Designing a minibinder for an MmcQ/YjbR family protein

The target is a predicted DNA-binding protein of the MmcQ/YjbR family, from Nonlabens.

Target sequence: MEVDQLQNYCLNKKGTTEEMPFDNETLVFKVMGKMFMLLGLGRWERGEQAINVKCDPQTAIELREQFDGVVVGAFHMSKKHWNTIRVNQSMPDVEVFTWIDHSYELVVSGMTKKLQAELKLLD

Starting binder: MSLEEELEILERLIRAVQRAEKQEEIGDPDDPDYDEDEAIFRINMLFDKLKKSKDKEIREKMKELFKRIKFVFPEEEDFLEDLKSYL

Predicted structure:
């Protein structure tokens, strides 16, 4: 799994923008201005191939137990709601993409009804 | 980042949290330019960058900002623990 595959996967989701709002080393993918996936390019280049994704809190705990050392609480974020997934390890690529989907859907569902309606209009 | 820029950012954040304390300006959930998760990341990143600063005014502003965040967001336990660890 490579950075461009992750970028393209996120950008194919409706309403997605790609930004670097914090520094020149962190890619952030947003839907309607709300983050759903972060990718540390600098860390990736140094061999830390990982993404941050939002996750249902109970599911996040279960994933950390199932994928010990591969899924951990996200650095600099609410660890109740955000996991770091270390890619190219024990989690299959197809499952990593599933957790990106989960994050996108959680972020969309947590938006106001007004923003959700605006997102649907982008169809 | 210069010392002056660091102090300005901290002061700006202190004032933003003070406005939230008064319930005058809380981020609008309908505003696509507002994201609480992004704000949490920015503050964590700032504290992490400044954790070894020995500048007295930097340390004082970090402590003030932490106390104000704790007052406004007392239920954000992991956020508060992270910030405290940088003090």
């Amino acid at each position: 799994m490579e950075v461009d595959q992750l970028q393209n996967y996120c950008l194919n989701k409706k309403g997605t923008t790609e930004e670097m709002p914090f520094d020149n080393e962190t890619l952030v993918f947003k839907v309607m201005g709300k983050m759903f996936m972060l990718l540390g390019l600098g860390r990736w280049e140094r061999g830390e191939q990982a993404i941050n994704v939002k996750c249902d809190p109970q599911t996040a705990i279960e994933l950390r137990e199932q994928f010990d050392g591969v899924v951990v609480g996200a650095f600099h974020m609410s660890k109740k709601h955000w996991n770091t997934i270390r890619v190219n390890q024990s989690m299959p690529d197809v499952e990593v993409f599933t957790w990106i989907d989960h994050s996108y859907e959680l972020v969309v569902s947590g938006m106001t009804k007004k923003l959700q309606a605006e997102l649907k209009l982008l169809d | 980042m210069s010392l002056e820029e660091e102090l300005e950012i901290l002061e700006r954040l202190i004032r933003a949290v003070q406005r939230a304390e008064k319930q005058e300006e809380i981020g609008d959930p309908d505003d696509p330019d507002y994201d609480e998760d992004e704000a949490i990341f920015r503050i964590n990143m700032l504290f992490d960058k400044l954790k070894k600063s020995k500048d007295k005014e930097i340390r004082e502003k970090m402590k003030e900002l932490f106390k104000r965040i704790k007052f406004v967001f007392p239920e954000e336990e992991d956020f508060l623990e992270d910030l405290k660890s940088y003090l």

All structures and outcomes here are computed predictions, untested by experiment.

Round 1. Q: With tyrosine in place of Arg42, alanine in place of Asp78 and glutamine in place of Tyr86, is the binder predicted to bind worse than the baseline, the best design so far? A: No, about equally. Tyr42, in helix 2, still rests on target Phe22. Hydrogen bonds to target Pro21, Lys80 and His76 disappear, suggesting they are dispensable here. The starting design remains the baseline.

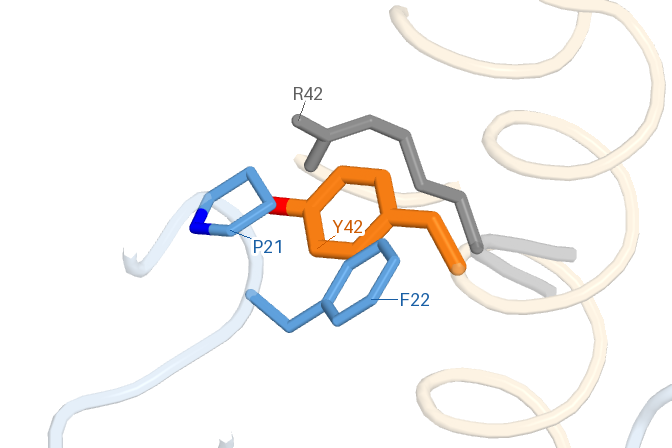
Tyrosine in place of Arg42 near target Pro21 and Phe22, with the old side chain gray, the new orange and target residues blue. In every panel, a dashed line is a polar contact in that particular model; the text counts only contacts that most of the models share.

Round 2. Q: How should methionine in place of Asp30 and alanine in place of Phe41 rank in predicted binding? A: Above the baseline, so both carry forward. Loop position 30 loses target Thr112 and Lys114, and Ala41 keeps only Phe22 of the target's Phe22, Leu38, His76 and Met77 patch. Binder Glu76 gains a hydrogen bond to target Ser78, but the contacts hardly explain the improvement.

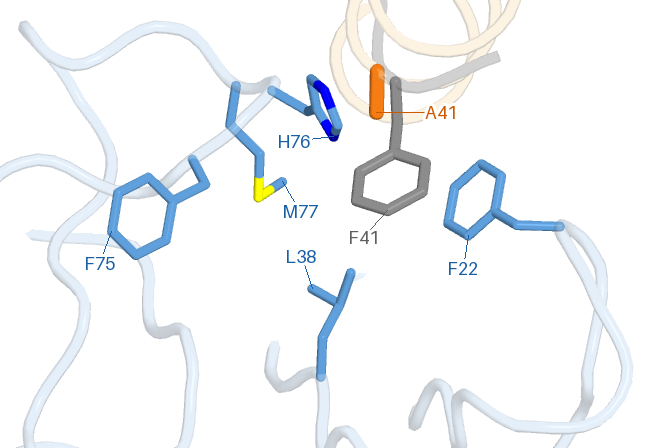
Alanine in place of Phe41, with target Phe22, Leu38, His76 and Met77.

Round 3. Q: Do phenylalanine in place of Ala41 and glutamate in place of Phe71 make a weaker or stronger predicted partner? A: Weaker, it appears. Phe41 covers its largely hydrophobic patch again. Position 71, in helix 3, makes no lasting target contact, so a charge there may unsettle the binder's own fold.

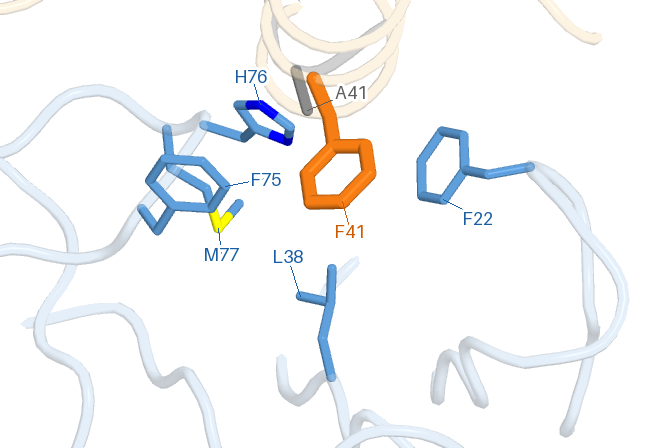
Phenylalanine in place of Ala41, with target Phe22, Leu38, His76 and Met77.

Round 4. Q: With methionine in place of Glu76 and serine in place of Asp82, is binding expected to worsen? A: Yes, greatly. Met76 cannot keep the hydrogen bond to target Ser78, and neutral Ser82, in helix 4, loses the salt bridge to target Lys79. Either loss could be responsible.

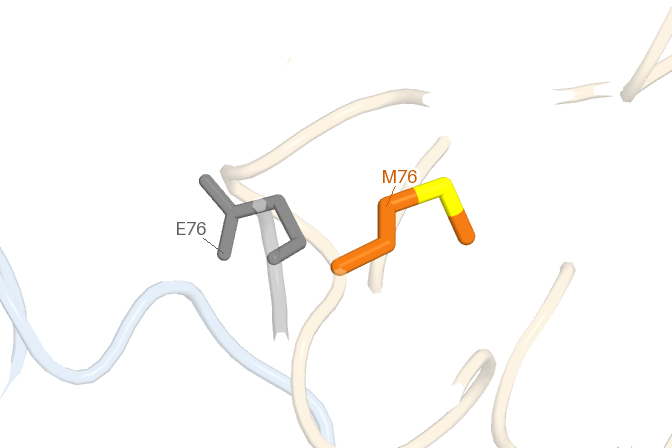
Methionine in place of Glu76, with the old binder laid onto the new pose and no target residue close enough to draw.

Round 5. Q: Where do the predictions rank asparagine in place of Asp35, alanine in place of Glu38 and tyrosine in place of Asp78? A: Far below the baseline. Ala38, in helix 2, loses the salt bridge to target Lys30 and only grazes target Phe22 and Met35. Positions 35 and 78 lose hydrogen bonds to the target backbone at Met35 and Lys80. Removing three acids probably suits this lysine-rich surface poorly.

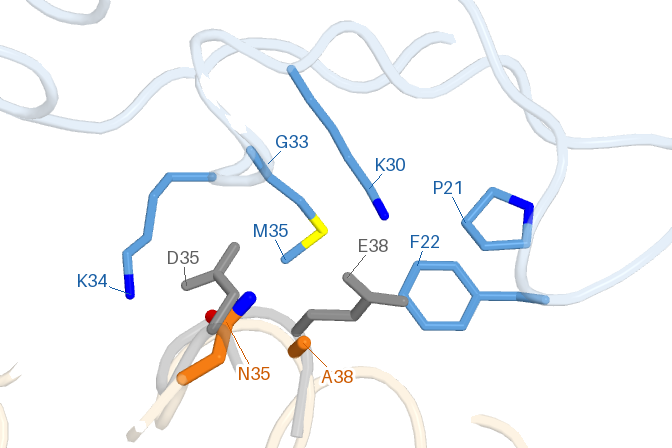
Alanine in place of Glu38 and asparagine in place of Asp35, with target Phe22, Lys30, Lys34 and Met35.

Round 6. Q: Is the modelled partner weaker or stronger with threonine in place of Ile14, aspartate in place of Met30 and alanine in place of Arg42? A: Stronger, and this becomes the baseline. Asp30 regains target Thr112 and Lys114. Ala42 gives up the hydrogen bond to target Pro21, against which binder Glu38 now rests, while binder Arg12 bonds to the target's Phe22 backbone. Thr14 sits off the interface. No single change can take the credit.

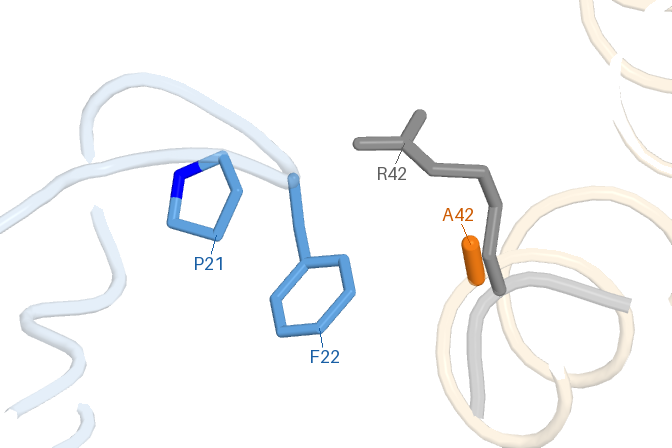
Alanine in place of Arg42, with target Pro21 and Phe22.

Round 7. Q: Will serine in place of Asp30, aspartate in place of Glu38 and histidine in place of Asp78 worsen predicted binding? A: Yes, by a wide margin, and the binder shifts position. Asp38 keeps its charge but seems too short, losing target Lys30, Pro21 and Phe22. Ser30 lets go of the target, and His78 loses the hydrogen bonds to the target's Lys79 and Lys80 backbone.

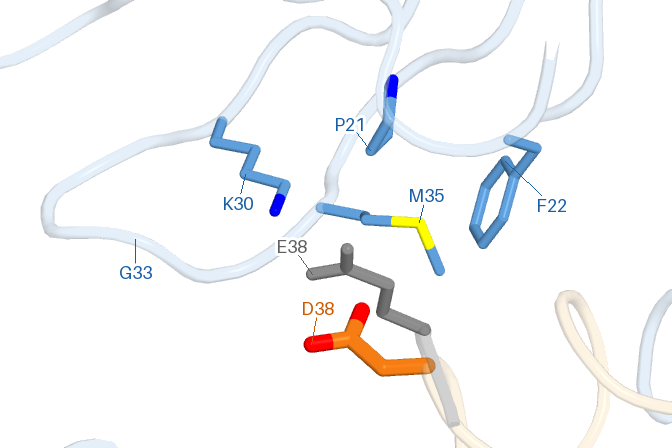
Aspartate in place of Glu38, with target Pro21, Phe22, Lys30 and Met35.

Round 8. Q: How should serine in place of Asp37, glycine in place of Asp48 and phenylalanine in place of Asp78 rank in computed binding? A: Far below the baseline. Ser37 still bonds to target Trp82 but has no charge to pair with target Lys54. Gly48 loses target His76 and may loosen helix 2. Phe78 lies against target Lys79 without the aspartate's hydrogen bonds.

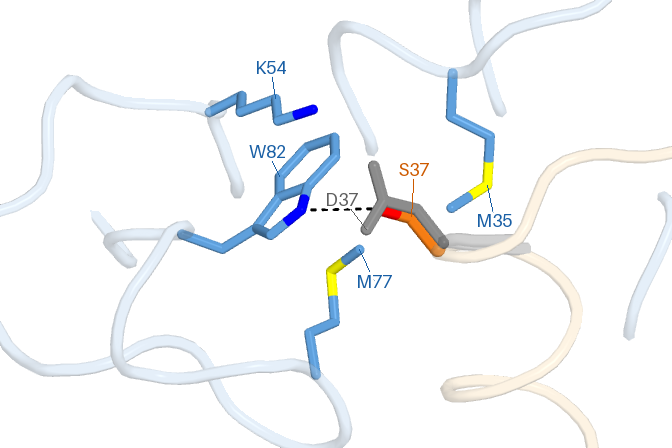
Serine in place of Asp37, with target Lys54 and Trp82.

Round 9. Q: Do phenylalanine in place of Ala41 and leucine in place of Phe79 give a weaker or stronger predicted partner? A: Stronger, it appears, and both join the baseline. Phe41 extends from target Phe22 to Leu38, His76 and Met77, plausibly burying more hydrophobic surface. Leu79, in helix 4, has no lasting target contact. Round 3 also restored Phe41, so the accompanying change or the background evidently matters.

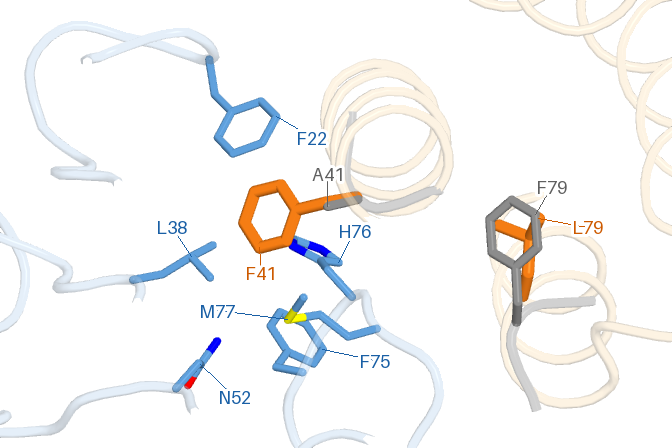
Phenylalanine in place of Ala41 and leucine in place of Phe79, with target Phe22, Leu38, His76 and Met77.

Round 10. Q: With glutamine in place of Arg12 and methionine in place of Pro32, is binding expected to suffer? A: No, it is about equal, and the baseline stays. Position 12, in helix 1, loses its bond to the target's Phe22 backbone, while the new loop methionine meets target Met32 and Leu115. The effects may cancel, or both may be small.

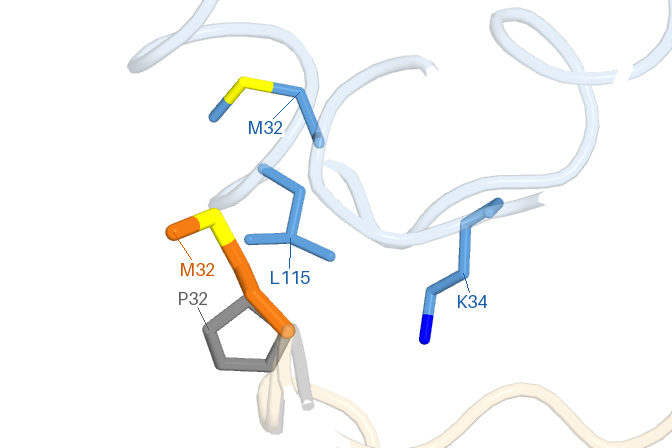
Methionine in place of Pro32, with target Met32, Lys34 and Leu115.

Round 11. Q: Where do leucine in place of Tyr34, leucine in place of Glu38 and glutamine in place of Asn44 rank in predicted binding? A: Far below the baseline. Leu34 keeps its backbone bond to target Lys34, and Gln44 still touches target His76. The new leucine at 38 nestles against target Phe22, Val28 and Met35 but cannot pair with Lys30, suggesting that hydrophobic contact cannot replace the charge.

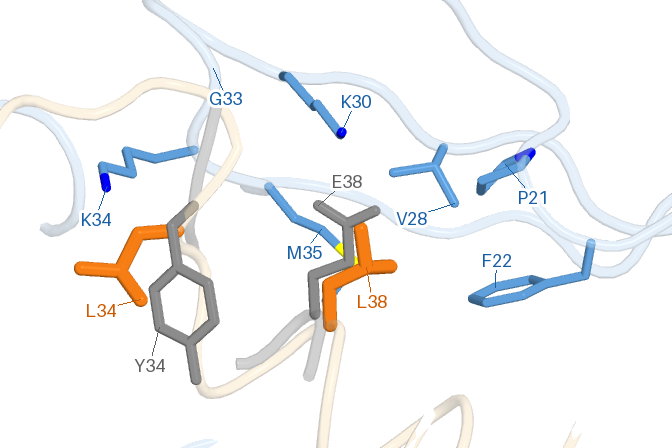
Leucine in place of both Glu38 and Tyr34, with target Phe22, Val28, Lys30, Lys34 and Met35.

Round 12. Q: Is the modelled partner weaker or stronger with asparagine in place of Asp30 and glutamate in place of Asp35? A: Weaker. Glu35 preserves the aspartate's contacts, but Asn30 loses target Thr112 and Lys114. Binder Asp31 and Tyr34 also lose their backbone bonds to target Lys34, so the loop probably sits less well.

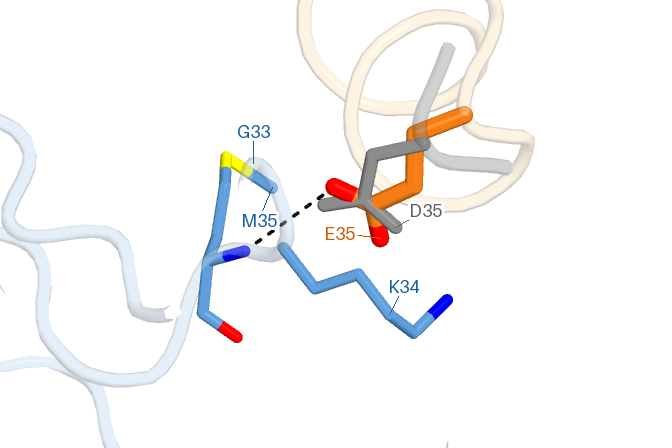
Glutamate in place of Asp35, with target Gly33, Lys34 and Met35.

Round 13. Q: Are alanine in place of Pro29 and arginine in place of Glu76 predicted to worsen binding? A: Yes. Both loop positions only brush the target before and after, near its Thr112 and Ser78, so contacts offer little explanation. A floppier loop or a positive charge near target lysines might contribute.

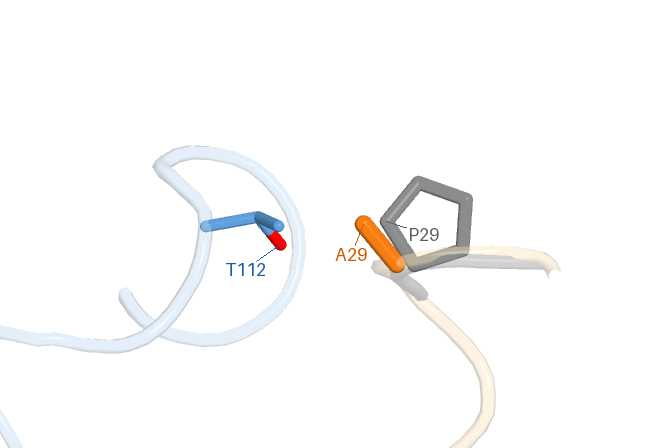
Alanine in place of Pro29, with target Thr112.

Round 14. Q: How should isoleucine in place of Ala42 and glutamate in place of Asp82 rank in expected binding? A: Below the baseline. Ile42 still touches target Phe22, and position 82 stays marginal. Binder Glu38 loses target Pro21, Asp48 eases off target His76, and Asp78 loses its bond to target Lys79. Branched isoleucine may fit awkwardly, though bulky tyrosine was tolerated in round 1.

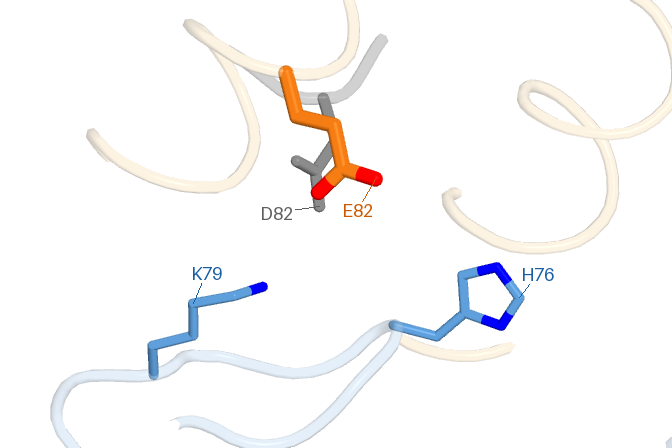
Glutamate in place of Asp82, with target His76 and Lys79.

Round 15. Q: Do phenylalanine in place of Tyr34 and proline in place of Asp35 make a weaker or stronger predicted partner? A: Much weaker, it appears. Phe34 retains the backbone bond to target Lys34. Pro35 loses both the contact with that lysine and the hydrogen bond to target Met35, making the rigid, uncharged proline the likelier cause.

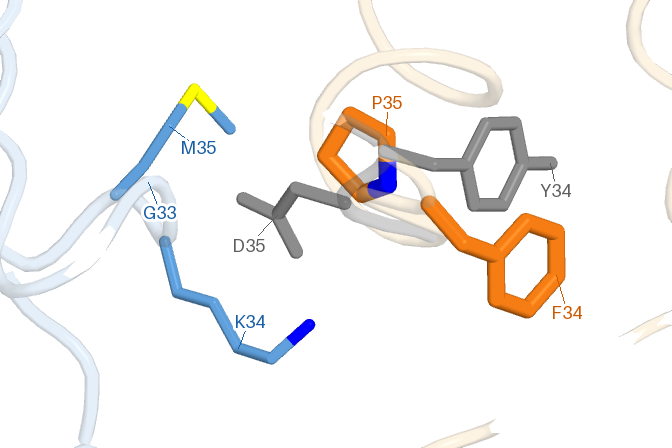
Proline in place of Asp35 and phenylalanine in place of Tyr34, with target Gly33, Lys34 and Met35.

Round 16. Q: With glutamine in place of Asp31, asparagine in place of Asp35 and tyrosine in place of Glu38, is predicted binding worse? A: Yes. Tyr38 covers target Pro21, Phe22 and Met35 but forfeits the Lys30 salt bridge. Binder Asp33 takes it over, perhaps softening the loss, yet approaches the like charge of target Glu19. Gln31 and Asn35 lose their hydrogen bonds, and binder Asp30 detaches from the target.

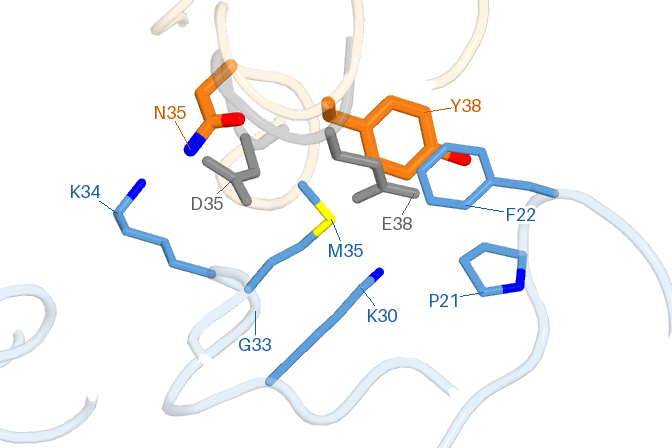
Tyrosine in place of Glu38 and asparagine in place of Asp35, with target Pro21, Phe22, Lys30, Lys34 and Met35.

The best design comes from round 9 and is predicted to bind far better than the start, with a confidently modelled interface. It carries threonine in place of Ile14, alanine in place of Arg42 and leucine in place of Phe79.

Final binder: MSLEEELEILERLTRAVQRAEKQEEIGDPDDPDYDEDEAIFAINMLFDKLKKSKDKEIREKMKELFKRIKFVFPEEEDLLEDLKSYL

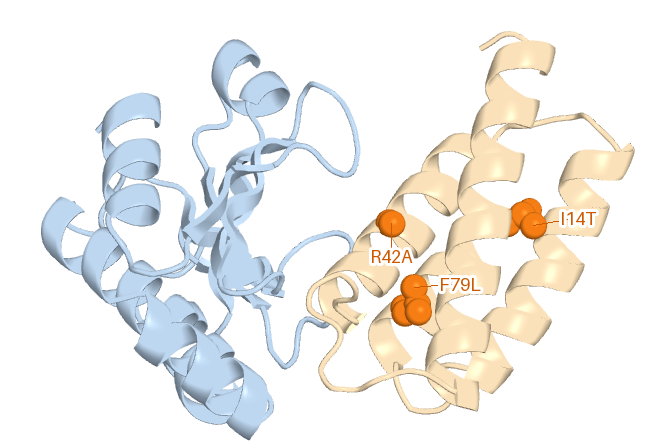
The final complex, with the target pale blue, the binder pale orange and side chains that differ from the start as orange spheres.

The predictions favor acidic side chains around a hydrophobic center, though every round combined changes, so individual roles are inferred. Binder Glu38 supplies the length and charge to reach target Lys30, Asp37 pairs with target Lys54, and Asp35 holds target Lys34 and Met35. Every variant replacing one of these ranked lower. Binder Phe41, Ala42 and Met45 cover target Phe22, while Asn44 and Asp48 meet target His76. Asp30 by target Thr112 and Asp78 by target Lys79 look useful but less essential, and even Phe41 gave way to alanine in an improved design.

The predictions argue against shortening or neutralizing binder Glu38, putting proline at 35 or large rings at 78, and, more tentatively, placing isoleucine at 42 or removing the acid at 76.